# Side-chain swaps in an antibody Fv against Mb1933

The target is the UPF0045 protein Mb1933 from Mycobacterium bovis.

Target sequence: MSVLVAFSVTPLGVGEGVGEIVTEAIRVVRDSGLPNQTDAMFTVIEGDTWAEVMAVVQRAVEAVAARAPRVSAVIKVDWRPGVTDAMTQKVATVERYLLRPE

Starting Fv, numbered sequentially along each chain: VH: QVQLQESGPGLVKPSQTLSLTCSFSGFSLSTIMQSVGWIRQPSGKGLEWLAHIYYNDKKLYNPSLKSRLTISKDTSKNQVSLKITSVTAADTAVYFCAHIDGSYGAMAYWGQGTLVTVSS VL: DIQMTQSTSSLSASVGDRVTITCRASQSIDGSLNWYQQKPGKAVKLLIYYTSNLQSGVPSRFSGSGSGTDYTLTISSLQQEDFATYFCQQHFTETETFGQGTKLEIK

Folding the sequences together gives this model.
Amino acid sequence: MSVLVAFSVTPLGVGEGVGEIVTEAIRVVRDSGLPNQTDAMFTVIEGDTWAEVMAVVQRAVEAVAARAPRVSAVIKVDWRPGVTDAMTQKVATVERYLLRPE
Amino acid sequence: QVQLQESGPGLVKPSQTLSLTCSFSGFSLSTIMQSVGWIRQPSGKGLEWLAHIYYNDKKLYNPSLKSRLTISKDTSKNQVSLKITSVTAADTAVYFCAHIDGSYGAMAYWGQGTLVTVSS
Amino acid sequence: DIQMTQSTSSLSASVGDRVTITCRASQSIDGSLNWYQQKPGKAVKLLIYYTSNLQSGVPSRFSGSGSGTDYTLTISSLQQEDFATYFCQQHFTETETFGQGTKLEIK
């Protein structure tokens, strides 16, 4: 089974160090052992179970909350039972489409 | 209470394969976000990271040594193993295993280390 | 690879002194910097993770700071048990690298 989550976490009420706070949260994801990818808008994680994926999201949010008085998070879940490497498959599909000769 | 213990052969001849085992308690590699790493220290020198293995069998290796390293785990026995092929005198060191502390990528708990000497 | 440099290999100090140990990265590591203590015959001990977070059980006289490429470990009032070798370690990339270590010796 595959659970795919895209999320973003934003510290609120801080003046400086926003980038370092966000980087600490991204390190939580990278250290999770789960397949992951981060772009300008979202961090994407794939895992076998809800529990393992959402534990990573929770820890990432908590890392930001340790450094900020308020945290905003957006979390989107895409669940595809029986699919593996969903994150890679979605990116590969888009890139193949974009690289097609017109 | 997290505890780790390294075991190894003590003495290995050049060109042989060095095999190390890390036995641990107080955590499990069946638990999400848990991982174990191997680090070595030649006498009087600094620390060199070798490899990590995660609960889901993701593996990372030091690029300069990758062709010689194999890390594996036995989750039911709470053990992690490291093999280093084709050893030379440069592989003489104290070898440590360590537990990575949750989600922050720090080596929170270390074993006492085991000395391995590569000598004819 | 990111090179980690501890410019001082050995430092002498007395009990009660304030001690600062520095670590420099070859590029910005955005605060992904840990500090470890090593004593002969003892397991290596994590002191500080992610620049300034004090590991559980570590005395409050230890603190960490820094940003970008420059990081410091501070011991506000040196105790007898603090004589050890201190290593910094970057965790910004998948390749872990350590500084060479700074040995803190009794004066």

All structures and binding effects here, however plausible, are computed predictions rather than measurements.

## Variant 1

What happens when VH Y54H/Y104W changes the rings in CDR-H2 and CDR-H3, while VL D30Y replaces an acid in CDR-L1?

Result: The calculation disfavors this variant relative to the starting design, our baseline. Neither has a reliable placement on the target, so contacts cannot explain the difference.

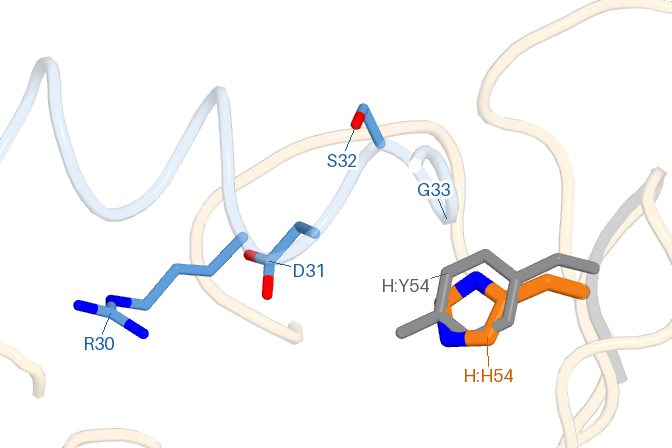
VH Y54H near target R30, D31, S32 and G33, with the old side chain gray, the new orange and target residues blue. Throughout, dashed lines are the polar contacts of just the one model drawn; the discussion ignores those that don't recur across predictions.

## Variant 2

How does VH Y54N/S103I/G105H fare, trading a CDR-H2 ring for an amide and adding bulk to CDR-H3?

Result: It is disfavored. Replacing glycine generally restricts a loop's backbone, but the modelled complex is too uncertain to show whether that matters here.

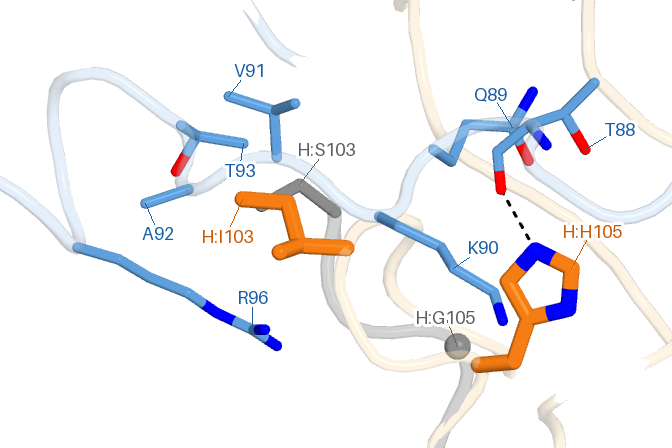
VH S103I/G105H near target T88 through T93 and R96, with the old binder overlaid on the new pose.

## Variant 3

What does VH M33L alone do in CDR-H1?

Result: The calculation is about neutral, and the baseline stays. Branched leucine keeps the hydrophobic character of flexible methionine, and the docking remains unsettled.

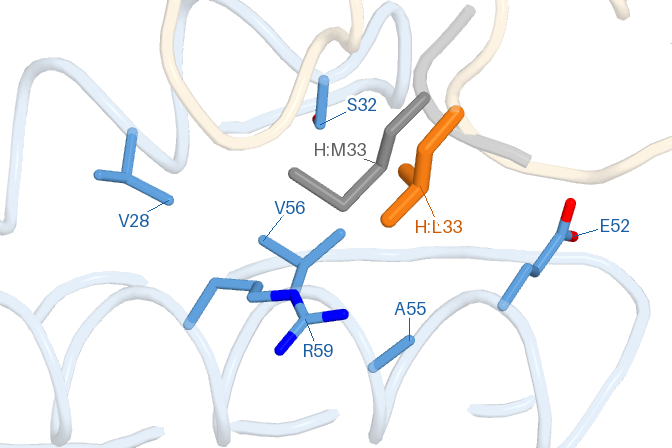
VH M33L with target V28, S32, E52, A55, V56 and R59.

## Variant 4

What if VH M33Q makes that position polar, while VL D30K/Y50L reverses a CDR-L1 charge and removes a CDR-L2 ring?

Result: The combination is disfavored. With simultaneous swaps and no trustworthy geometry, none can be singled out.

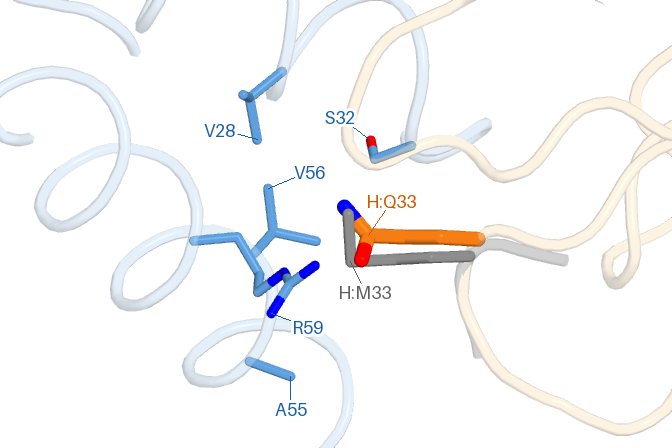
VH M33Q with target V28, S32, A55, V56 and R59.

## Variant 5

VH Y55F removes a CDR-H2 hydroxyl, while VL N53R/H91T adds a charge to CDR-L2 and shrinks a CDR-L3 side chain. What follows?

Result: Neither design is clearly favored, so the baseline is kept. The Fv's placement is still too doubtful to interpret.

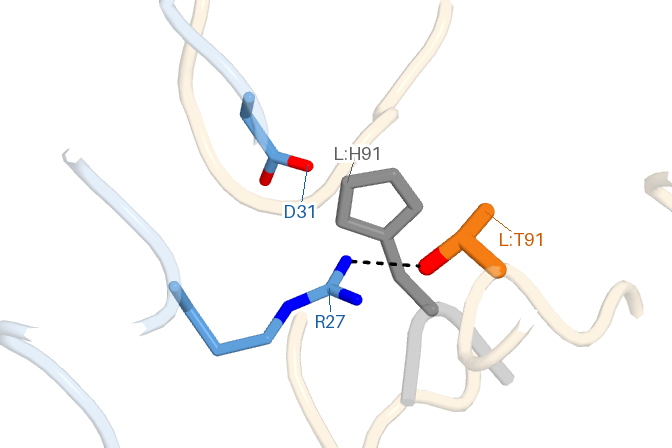
VL H91T beside target R27 and D31.

## Variant 6

How does trimming side chains in CDR-H1, CDR-H2 and CDR-L3, through VH I32V/Y54F and VL H91S, affect the design?

Result: The calculation disfavors it. The VH swaps are conservative and the VL swap removes a whole ring, but no dependable structure tells us which matters.

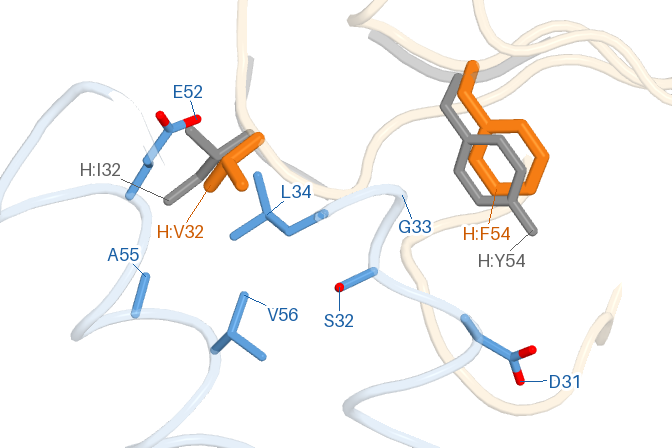
VH I32V/Y54F near target D31 through L34, E52, A55 and V56.

## Variant 7

What if VH M33L comes with VL Y50R/H91R, putting arginines in CDR-L2 and CDR-L3?

Result: This set is disfavored. Since VH M33L alone changes little, the arginines are the likelier cause, though there are no credible contacts to check.

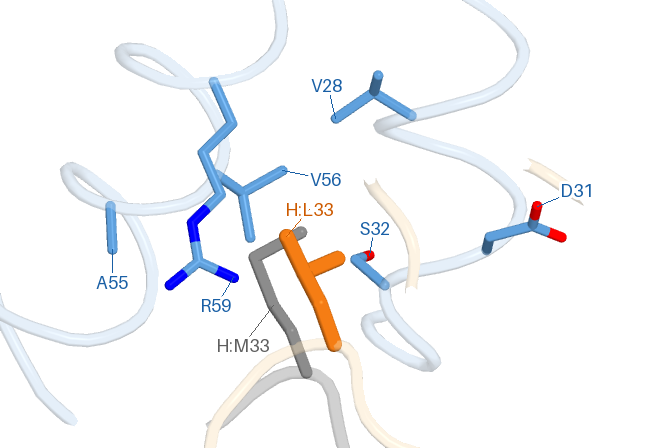
VH M33L among target V28, D31, S32, A55, V56 and R59.

## Variant 8

VH I32K/Y55N makes CDR-H1 and CDR-H2 more polar, and VL D30S removes a CDR-L1 charge. Which way does that go?

Result: The baseline is favored over it. Lysine is generally costly to bury, but this uncertain model cannot establish that as the reason.

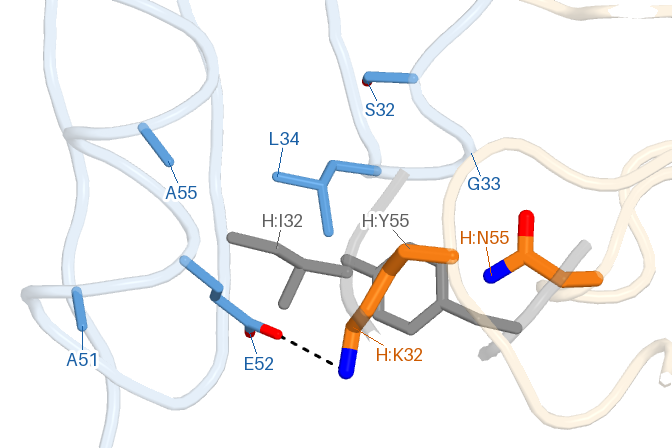
VH I32K/Y55N near target S32, G33, L34, A51, E52 and A55.

## Variant 9

What about VH K58H in CDR-H2 with VL F92E/T93Q in CDR-L3?

Result: These swaps are disfavored by the calculation. They make the Fv more negative and remove a phenyl ring, but yield no reliable interface to explain the outcome.

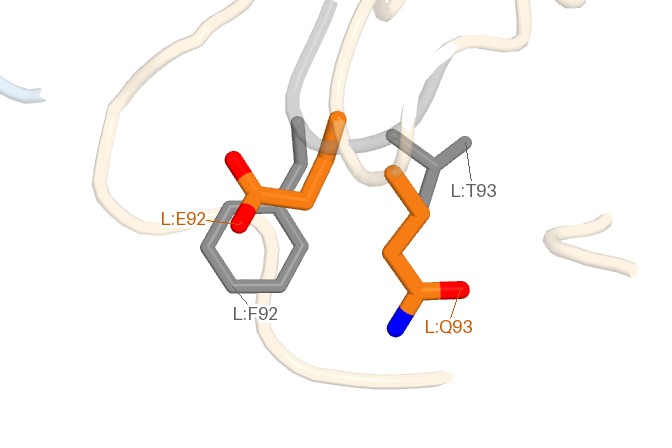
VL F92E/T93Q, with the old binder overlaid on the new pose and no target residue near enough to draw.

## Variant 10

Suppose VH M33F/Y54F puts phenylalanines in CDR-H1 and CDR-H2, and VL S52D adds an acid to CDR-L2. What would you expect?

Result: The calculation favors this variant, and all three swaps enter the baseline.

The Fv now has a credible placement. VH F33 rests against target V28, D31, S32, V56 and R59, and its backbone hydrogen-bonds to that of target S32. VH F54 lies against target loop residue G33, while VL D52 forms a salt bridge with target R67.

Plausibly, one ring suits the hydrophobic valines on the target's helices, and the other suits the backbone that glycine leaves exposed. The gain belongs to the swaps as a group.

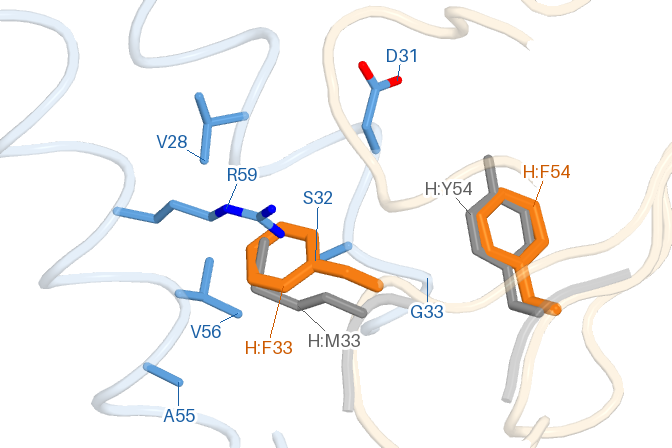
VH M33F/Y54F with target V28, D31, S32, G33, A55, V56 and R59.

## Variant 11

How does this baseline respond to VH I32V/Y55F/Y104Q, one swap in each VH CDR?

Result: The calculation shows no clear preference, and the swaps are not kept.

VH V32 retains isoleucine's contacts with target S32, L34 and E52 but loses V56. VH F55 trades tyrosine's hydrogen bond to target E52 for packing against G33 and L34. VH Q104 makes no lasting contact, whereas tyrosine lies against target E24, R27 and V28 and hydrogen-bonds through its backbone to D31.

Elsewhere, VH D101 loses its salt bridge to target R59, but VH F54 reaches target D31, VL D30 meets target T23, and VL S32 hydrogen-bonds to target R27. Gains and losses may roughly cancel.

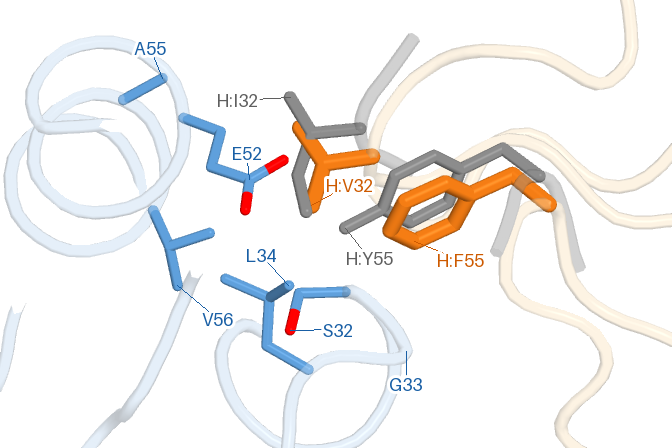
VH I32V/Y55F near target S32, G33, L34, E52, A55 and V56.

## Variant 12

What if VH I32V is instead paired with VL N53R/E96R, making CDR-L2 and CDR-L3 more positive?

Result: The combination is favored and becomes the baseline.

VH V32 keeps isoleucine's partners, target S32, L34, E52 and V56. Where VL N53 only grazes target R67, arginine forms a salt bridge with target E24, although it sits near R67's like charge. Neither glutamate nor arginine at VL 96 holds a steady contact here. The new bridge is a plausible contributor, but no variant isolates it.

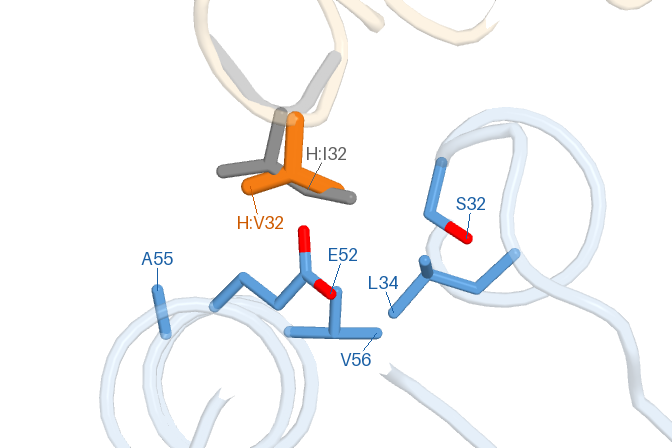
VH I32V with target S32, L34, E52, A55 and V56.

## Variant 13

What does VH Y104I do by itself, exchanging a CDR-H3 ring for a smaller, branched side chain?

Result: Isoleucine is favored by the calculation and joins the baseline.

The tyrosine hydrogen-bonds to target E24 and packs against E24, R27 and V28, while isoleucine merely brushes target R59. That local loss does not explain the gain. However, VH S103 now meets target R59 through packing and a backbone hydrogen bond, and VH F54 reaches target D31. Isoleucine may let these loops settle more closely.

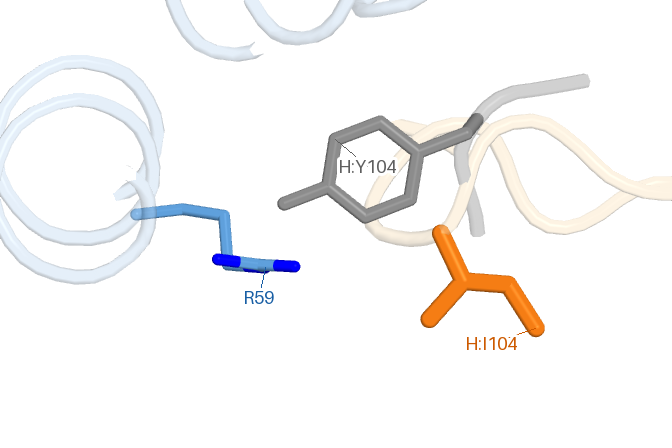
VH Y104I near target R59, with the old binder overlaid on the new pose.

## Variant 14

VH F54Q and VL R53Q/H91Y bring glutamines to CDR-H2 and CDR-L2 and a larger ring to CDR-L3. What is the effect?

Result: The calculation strongly disfavors this variant, and the baseline stands.

In the baseline, VH F54 covers target D31, S32 and G33, VL R53 pairs with target E24 and leans on R67, and the VL H91 backbone hydrogen-bonds to target R27. After the swaps, the Fv has no reliable placement. Lost packing, lost charge pairing or crowding by tyrosine could each contribute.

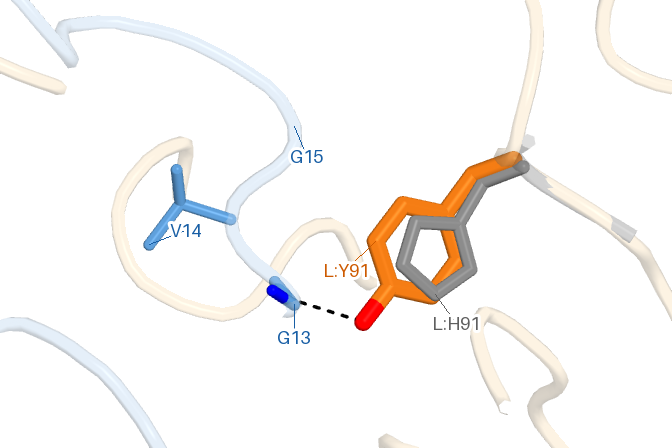
VL H91Y near target G13, V14 and G15, with the old binder overlaid on the new pose.

## Variant 15

What happens when VL D52V alone replaces the CDR-L2 acid with a hydrophobic side chain?

Result: Valine is disfavored, so aspartate stays.

The salt bridge to target R67 dwindles to a glancing contact. VH F54 also loses target D31, and VL D30 loses its hydrogen bond to target T23 while escaping the like charge of target E20. VL E94 approaches another acid, target E102. New packing of VL R53 against target E24 and a VL F92 backbone hydrogen bond to target R30 apparently do not compensate.

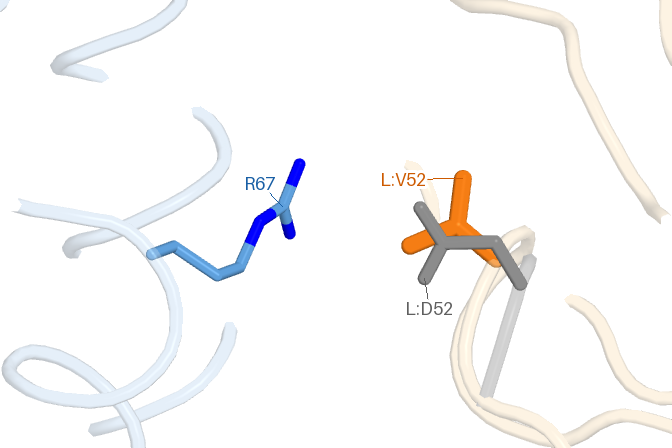
VL D52V beside target R67.

## What this target wants from a binder

The best design is variant 13, carrying VH I32V/M33F/Y54F/Y104I and VL S52D/N53R/E96R. It is strongly favored over the start, and its interface is predicted with moderate confidence.

Final sequence: VH: QVQLQESGPGLVKPSQTLSLTCSFSGFSLSTVFQSVGWIRQPSGKGLEWLAHIFYNDKKLYNPSLKSRLTISKDTSKNQVSLKITSVTAADTAVYFCAHIDGSIGAMAYWGQGTLVTVSS VL: DIQMTQSTSSLSASVGDRVTITCRASQSIDGSLNWYQQKPGKAVKLLIYYTDRLQSGVPSRFSGSGSGTDYTLTISSLQQEDFATYFCQQHFTETRTFGQGTKLEIK

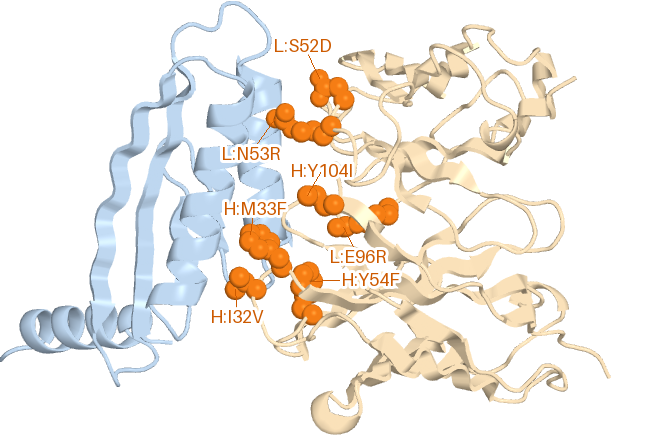
The final complex, with the target pale blue, the binder pale orange and side chains changed from the start as orange spheres.

In VH, the predictions favor hydrophobic packing: V32 against target L34, E52 and V56, an aromatic VH F33 against target V28 and V56, and VH F54 over target D31 through G33. These choices are supported only in combinations. At VH 104, a single swap favors isoleucine over tyrosine, despite less direct contact.

In VL, they favor complementary charges, most clearly an acid at VL 52 facing target R67. VL R53 pairs with target E24, and in the final model VL R96 pairs with target D31, though near the like charge of target R27. The backbones of VL H91 and F92 hydrogen-bond to that same arginine.

The predictions argue against replacing the VL 52 acid with valine, and against altering VH F54, VL R53 and VL H91 together as in variant 14. Every variant with histidine, asparagine or glutamine at VH 54 is also disfavored, though always alongside other swaps.